The target is an XRE family transcriptional regulator from Campylobacter, possibly just one domain of it.

Target sequence: MEMIEFEEVLKKTELTKRDFSGLTGVAYQTIINWGSTNKIPPWVSSWLQNYIKSKSYERVKNEVLDIEGIKGD

Starting nanobody, numbered sequentially along the chain: QVQLVESGGGLVQAGGSLRLSCAASGSTTFILEMGWYRQAPGKQREVVATSPIFGRTKYADSVKGRFTISRDNDKNTVDLQMNNLKPEDTADYYCRAEYFTDGARIEDYWGQGTQVTVSS

Predicted structure:
């Protein structure tokens, strides 16, 4: 995974690098350093794949709750 | 490899309605966005409606209030309900899926298209 692709996926998932840092526990400076080395750990792409899948599930769940008149705001 | 299959196109009178459906099959995990595009003869392909996983649906100005996109993530389908159709809606309609591949890239996949003809 290259840094330009990582940044594009973060944008598409509405995550900042700081959001990614908070969600994964990776230090923010470590994430910034990936940009200078262009060496992103292989687990990052798998993590993003699972993040996308989990948000897809949450979106369907929320739509069902709205249909049944259950609003959790 | 993802395959997209469109259905629901046809001939309809102005003011009528059609519902397009697109089913994604194959390696369907990690779709970031699905949507509908159209191309009239002699024109460039244009966006009609998009449904990203993250963020809100978007519509072309020319179809707002008449078209509704809906997505079923369990079935990996995206539908386009088209109401109050006009002759200018006549086009080939294409389903698109944008997804994050196993090779860590964002790629686009397109269906073969379905023809919609709106007679005056």
């Amino acid at each position: 995974m290259e840094m330009i692709e990582f940044e594009e996926v973060l944008k598409k998932t509405e995550l900042t690098k700081r959001d990614f840092s908070g969600l994964t526990g990776v230090a923010y400076q470590t994430i910034i350093n990936w940009g200078s080395t262009n060496k992103i750990p292989p687990w990052v792409s798998s993590w993003l794949q699972n993040y996308i899948k989990s948000k897809s599930y949450e979106r369907v769940k929320n739509e069902v709750l709205d249909i049944e008149g259950i609003k959790g705001d | 490899q993802v395959q997209l299959v469109e259905s629901g196109g046809g001939l309809v009178q102005a003011g009528g309605s059609l519902r397009l459906s697109c089913a994604a099959s194959g390696s369907t995990t990690f779709i970031l966005e699905m949507g509908w595009y159209r191309q009239a003869p002699g024109k460039q392909r244009e966006v009609v409606a998009t449904s990203p996983i993250f963020g809100r649906t978007k519509y072309a100005d020319s179809v707002k209030g008449r078209f509704t996109i809906s997505r079923d993530n369990d079935k990996n389908t995206v539908d386009l309900q088209m109401n109050n159709l006009k002759p200018e809606d006549t086009a080939d309609y294409y389903c698109r899926a944008e997804y994050f591949t196993d090779g860590a890239r964002i790629e686009d996949y397109w269906g073969q298209g379905t023809q919609v003809t709106v007679s005056s």

All structures and outcomes here are computed predictions, and none has been tested by experiment.

The first mutant carries F30→P and I31→V in the nanobody's CDR1, and it ranks better than the starting design. Proline keeps the phenylalanine's contacts with target Q49 and K53 and adds I52, while residue 31 only grazes target I52 before and after. Proline may help by stiffening the loop, but neither substitution can be credited separately. This mutant becomes the baseline.

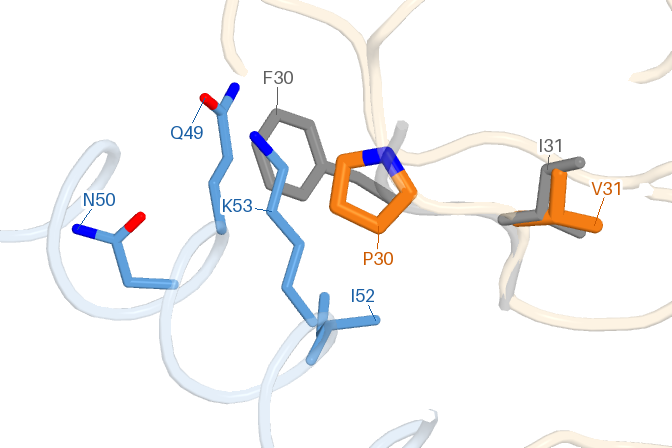
F30→P and I31→V near target Q49, I52 and K53, with old side chains in gray, new ones in orange and target residues in blue. Only one of the repeated predictions is pictured each time, with dashes for its possible hydrogen bonds; the text counts only contacts that most of the models share.

Combining L32→K in CDR1 with F54→M in CDR2 is predicted to impair binding severely. In the baseline, L32 lies against target K12 and I52, and F54 against target T13, E14, Y51, I52 and K55. The mutant cannot be placed reliably on the target. A positive charge beside K12 and the loss of a broad aromatic face are both plausible causes.

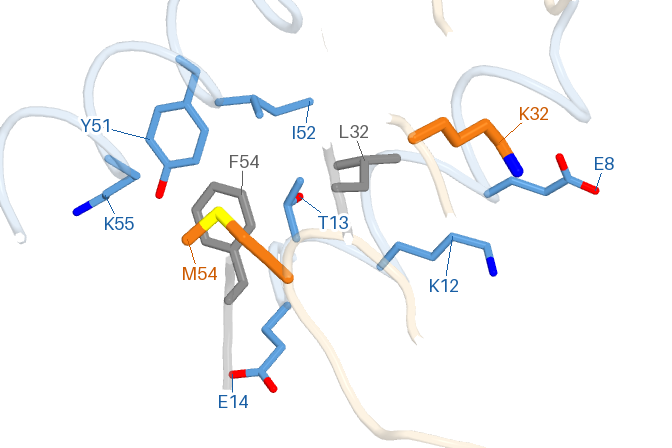
L32→K and F54→M with target K12, T13, E14, Y51, I52 and K55.

T29→D, in CDR1, is predicted to be harmless but brings no gain. The threonine has no consistent partner, and the aspartate only brushes target Q49, as expected at the rim of an interface. Contacts elsewhere are reshuffled to no net effect, and the baseline keeps T29.

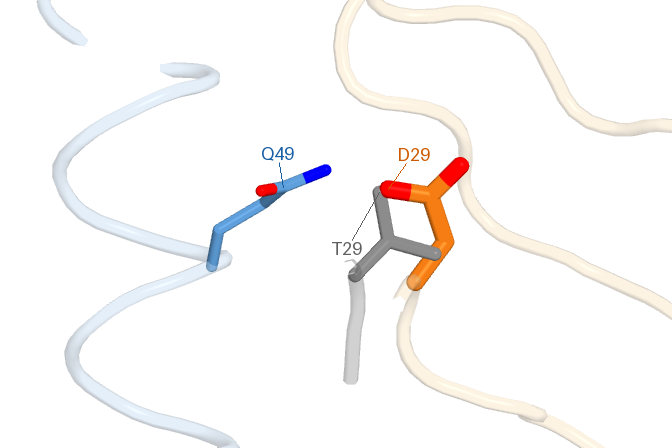
T29→D beside target Q49.

With P30→T and the CDR3 substitution F100→L, the design ranks worse. Threonine retains target I52 but gives up Q49 and K53. F100 covers a largely hydrophobic patch formed by target M1, V9, L48, Q49 and I52, of which leucine reaches only V9 and Q49. Both positions cover less surface, so either could be responsible.

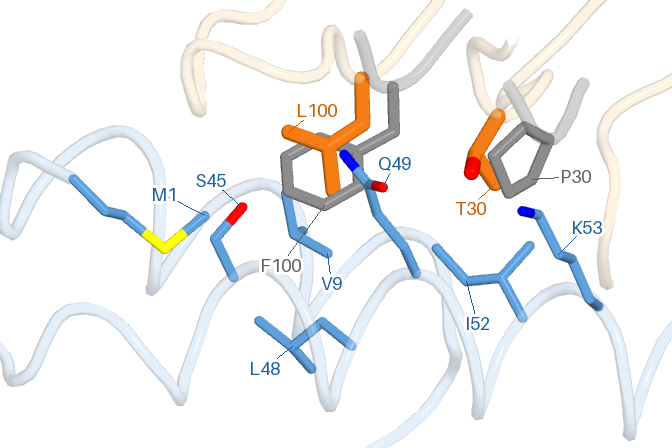
P30→T and F100→L with target M1, V9, L48, Q49, I52 and K53.

The pair F54→L and T101→Y is predicted to be harmful. Leucine stays against target T13 and K55 and makes a backbone hydrogen bond with K12, but loses the ring's contacts with E14, Y51 and I52. In CDR3, residue 101 bonds to target Q49 through its backbone whether it is threonine or tyrosine. Suspicion therefore falls on position 54, though this mutant does not isolate it.

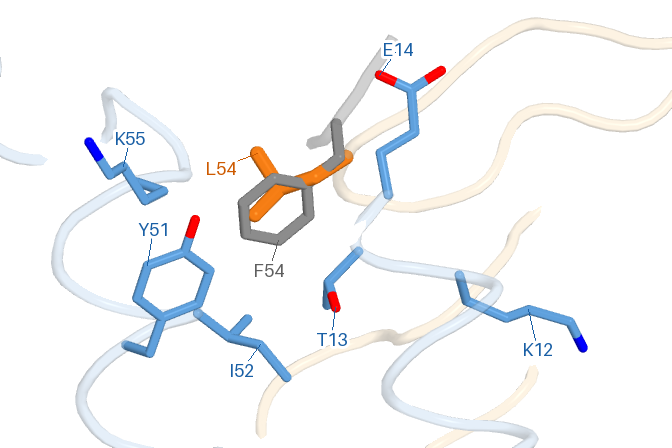
F54→L among target K12, T13, E14, Y51, I52 and K55.

L32→N together with F100→I ranks far worse, and no dependable model of the complex emerges. Asparagine puts a polar amide where leucine meets target I52 and K12, and isoleucine is shorter and narrower than the ring that spans target M1 to I52. The likely cost is hydrophobic packing, at either site or both.

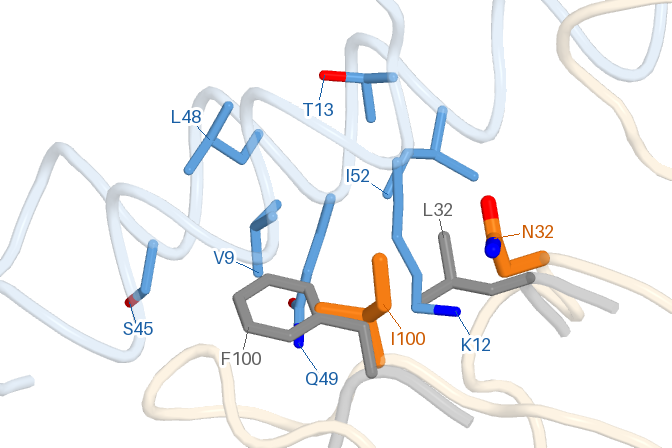
L32→N and F100→I with target V9, K12, L48, Q49 and I52.

Making E98→D and F100→Q in CDR3 is predicted to impair binding, again leaving the nanobody's position uncertain. The baseline's E98 lies along target K12 and forms a salt bridge with it. Aspartate keeps the charge with less reach, while glutamine offers a polar group to the hydrophobic patch under residue 100. Their effects cannot be separated.

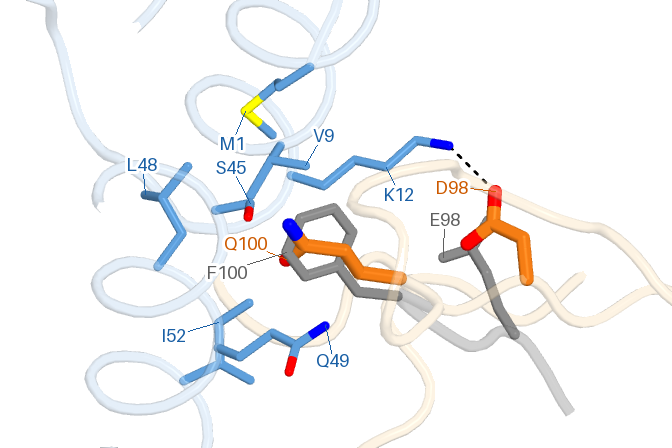
E98→D and F100→Q with target M1, V9, K12, L48, Q49 and I52.

On its own, F100→L ranks worse. There is no trustworthy placement from which to read new contacts, but the loss can now be assigned to this position. Since leucine is also hydrophobic, the patch around target V9, L48 and I52 seems to need the size or flat shape of a ring as well.

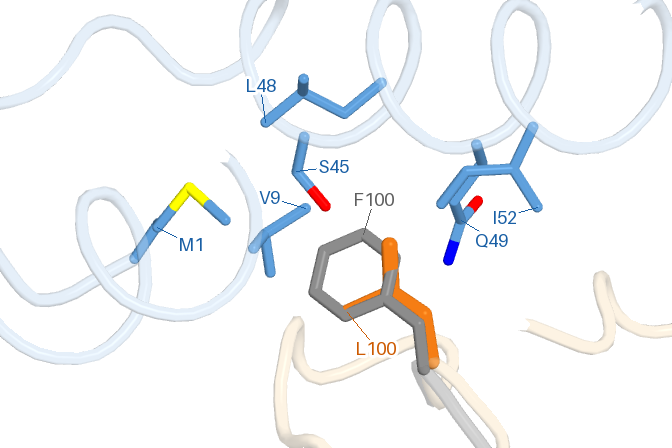
F100→L with target M1, V9, S45, L48, Q49 and I52.

A104→G, also in CDR3, is predicted to be helpful. Alanine rests against target M1, whereas glycine only skims M1, E5 and S45. Elsewhere, binder E33 gains a salt bridge to target K12 and F54 reaches target S56, although binder L32 leaves I52 and P52 loses its hydrogen bond to target R59. Removing the methyl group may give the loop room or flexibility to settle differently. G104 is carried into the new baseline.

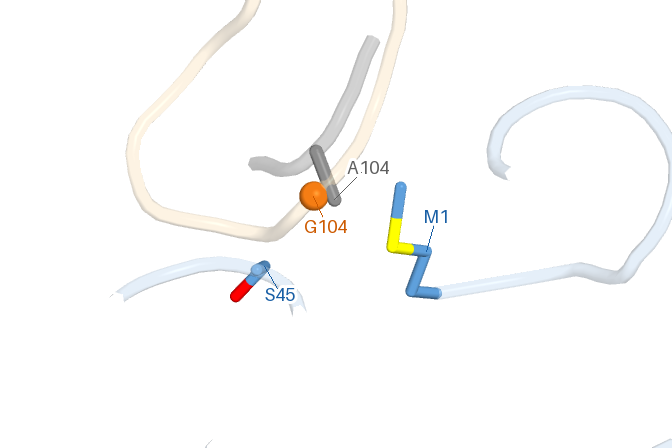
A104→G beside target M1 and S45.

As a single substitution, F54→L is predicted to impair binding. In this baseline the ring touches target T13, E14, I52, K55, S56 and R59. Leucine keeps only T13 and K55, and its backbone hydrogen bond with K12 apparently does not compensate. A broad ring probably suits this site because it can lie across the carbon-rich stems of several polar side chains.

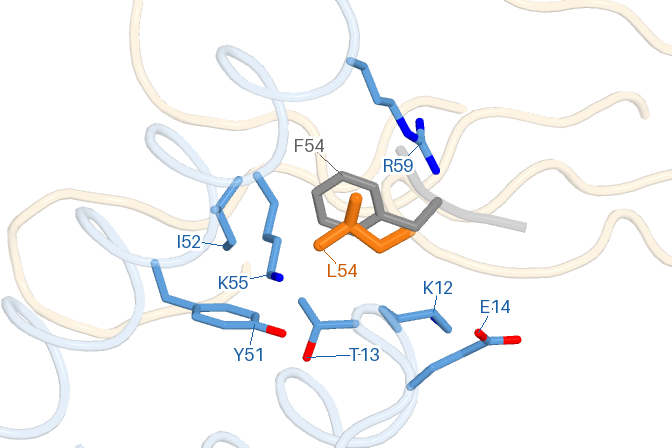
F54→L among target K12, T13, E14, I52, K55 and R59.

The L32→D mutant ranks far worse and yields no credible complex. Leucine sits against target K12, so an acid might seem a natural partner. The result suggests instead that this position meets the lysine's hydrocarbon stem, where a carboxylate would shed water with little in return. Binder E33 and E98 already pair with the lysine's charge.

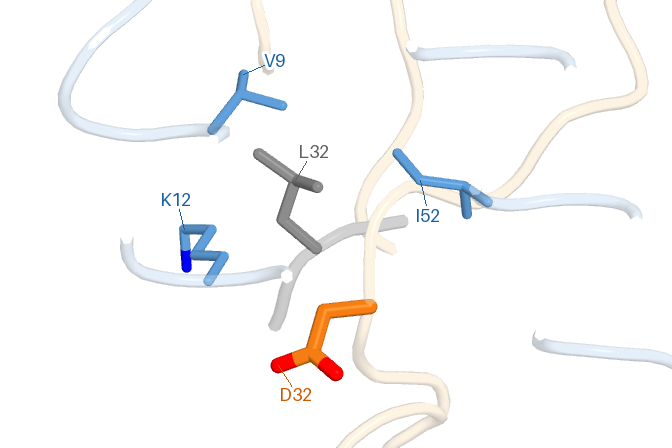
L32→D near target V9, K12 and I52.

A large loss of binding is predicted for L32→V with F54→N, and the docking is too uncertain to interpret. Valine remains hydrophobic but may be too short to reach target K12. Asparagine replaces the ring lying between target T13 and R59 with a small polar group. The pair does not tell us whether valine alone would be tolerated.

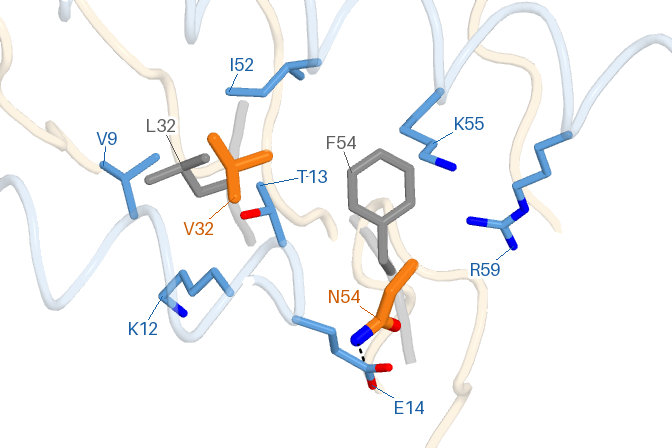
L32→V and F54→N with target K12, T13, E14, I52, K55 and R59.

When F54→L is paired with F100→W, the design ranks worse. Tryptophan keeps the phenylalanine's contacts with target M1, V9, S45, L48, Q49 and I52, while L54 again covers only T13 and K55 and bonds to the K12 backbone. Binder R105 also loses its salt bridge to target E5. F54→L is unfavorable by itself, so tryptophan may fit its site, but it does not rescue the mutant.

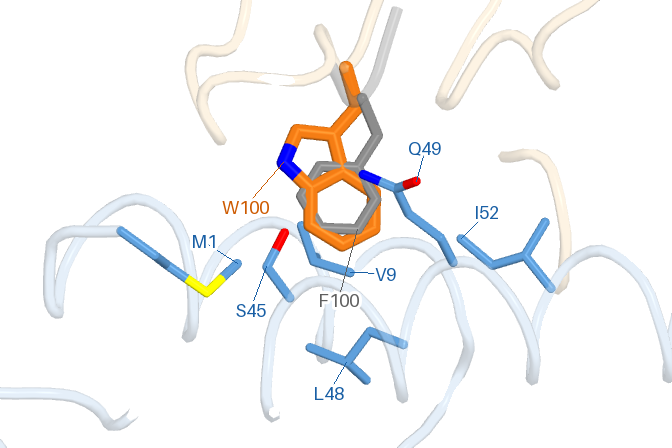
F100→W against target M1, V9, S45, L48, Q49 and I52.

P30→F, restoring the original residue, and E107→I in CDR3 are together predicted to improve binding. Proline now touches target Q49 and I52, and phenylalanine extends that coverage to K53. Residue 107 has no regular target contact in either form, so any contribution is presumably indirect, through loop shape or the removal of a negative charge. The credit cannot be divided, and both substitutions enter the baseline.

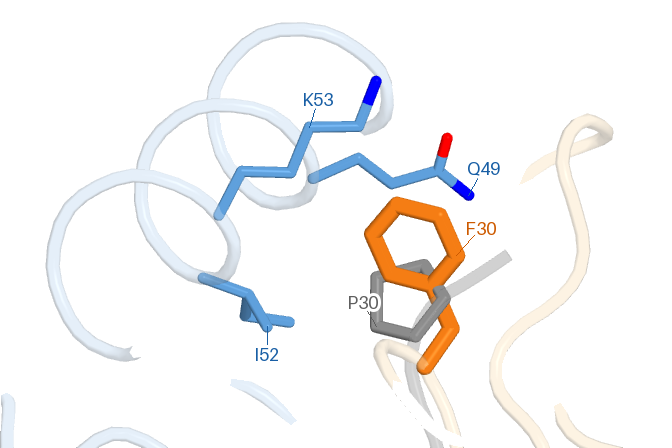
P30→F beside target Q49, I52 and K53.

T29→E with F100→I ranks far below this baseline. Glutamate comes to rest against target K53, which threonine only grazes, but forms no salt bridge. Isoleucine holds target V9, Q49 and I52 and makes a backbone hydrogen bond to Q49, yet abandons M1, S45 and L48. The salt bridge from binder E33 to target K12 also disappears. Poorer coverage at 100 is the likelier cause, given the earlier result with leucine.

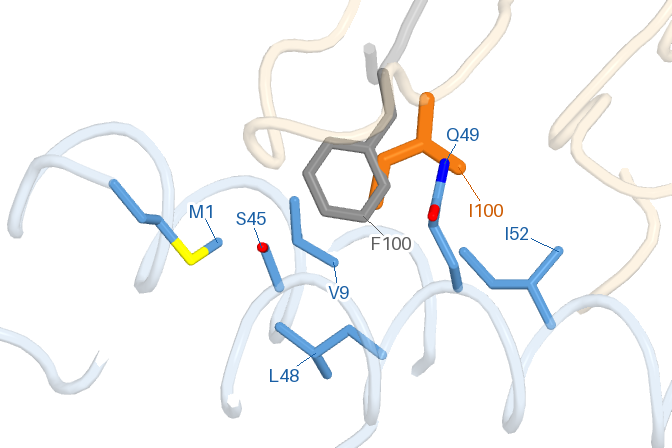
F100→I with target M1, V9, S45, L48, Q49 and I52.

The combination of L32→R and E98→G is predicted to be very harmful, and the model finds no convincing way to seat it. In the baseline, L32 contacts target V9 and K12, while E98 lies against target E8 and pairs with K12. The mutant removes that salt bridge and brings a positive charge near the lysine, which probably outweighs any relief of repulsion from E8.

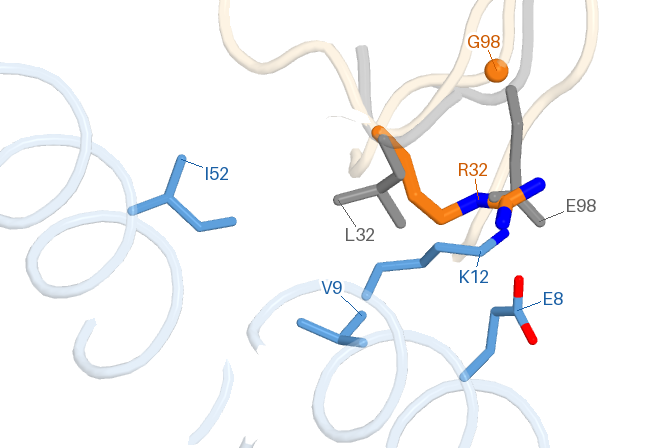
L32→R and E98→G, laid onto the baseline's pose, with target E8, V9, K12 and I52.

G104→P ranks far worse. Proline presses on target M1 and S45, which glycine only skims, but binder I53 loses its backbone hydrogen bond to target R59, F30 leaves I52 and F54 leaves S56. The bulk or restricted backbone of proline may shift the whole nanobody, so that closer local contact costs fit elsewhere.

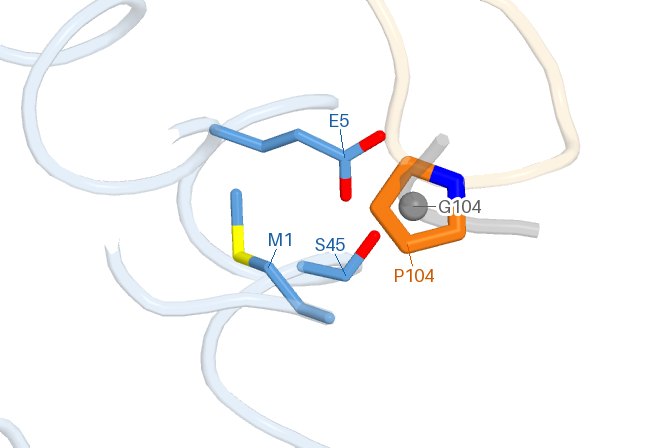
G104→P near target M1, E5 and S45.

For F54→Q with D102→T, the prediction is much weaker binding. Glutamine keeps target T13, E14 and K55 but does not extend to S56 and R59. In CDR3, threonine makes firmer contact with target Q49 than the aspartate, which only brushes it and S45. Losing the ring fits the earlier results at 54, although a cost from D102→T cannot be excluded.

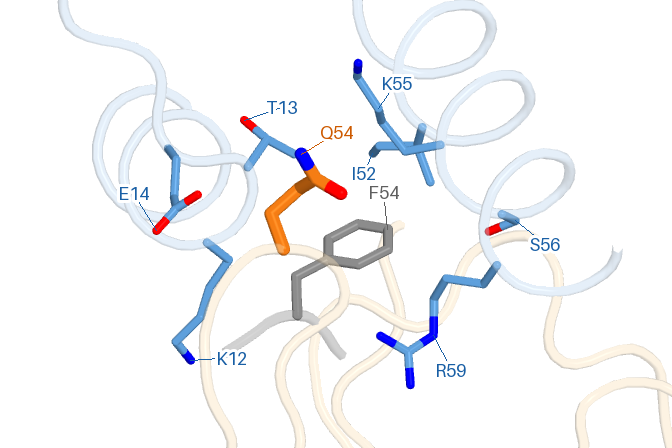
F54→Q among target T13, E14, K55, S56 and R59.

The reversion G104→A ranks far worse. Alanine regains its contact with target M1, while binder E33 loses the salt bridge to K12, F30 leaves I52 and F54 leaves S56. The changes at E33 and F54 undo gains that came with glycine, supporting the idea that even a methyl group here alters how the nanobody sits. The baseline keeps G104.

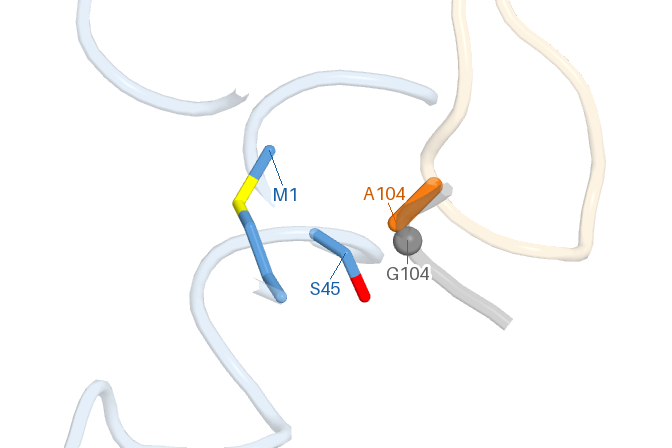
G104→A beside target M1 and S45.

The best design overall is thus the baseline reached with P30→F and E107→I. It differs from the start by I31→V, A104→G and E107→I, ranks far better, and has a confidently predicted interface.

Final sequence: QVQLVESGGGLVQAGGSLRLSCAASGSTTFVLEMGWYRQAPGKQREVVATSPIFGRTKYADSVKGRFTISRDNDKNTVDLQMNNLKPEDTADYYCRAEYFTDGGRIIDYWGQGTQVTVSS

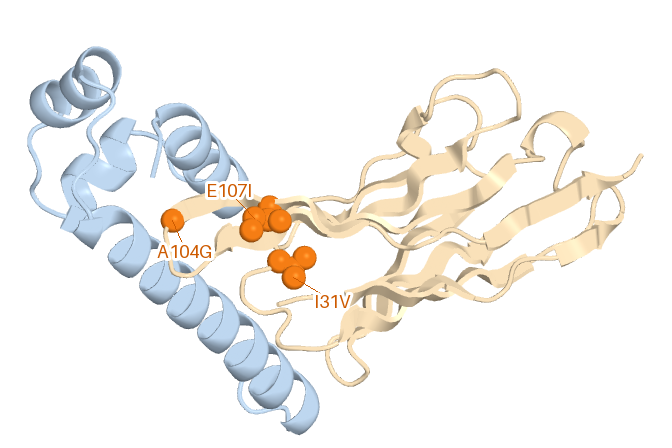
The final complex, with the target in pale blue, the nanobody in pale orange and side chains that differ from the start as orange spheres.

Against this mostly helical surface, the predictions favor aromatic rings at binder positions 100 and 54. F100 covers the patch around target M1, V9, L48 and I52, and F54 spans T13 and E14 to K55, S56 and R59. Every mutant with a smaller or polar residue at either position ranks worse, and tryptophan at 100 remains unresolved. Position 32 favors leucine against target V9 and K12. Position 30 is more permissive, with phenylalanine and proline each appearing in an improved design.

Around this core, the favored design pairs binder E33 and E98 with target K12 and binder R105 with target E5. The backbones of binder I53, T101 and I106 bond to target R59, Q49 and E5, respectively. Glycine is preferred at 104, apparently for what it allows the rest of the interface to do, while V31 and I107 accompany gains without being tested alone. The predictions argue against charge at 32, giving up the rings at 54 and 100, and alanine or proline at 104, even though both touch the target more closely than glycine does.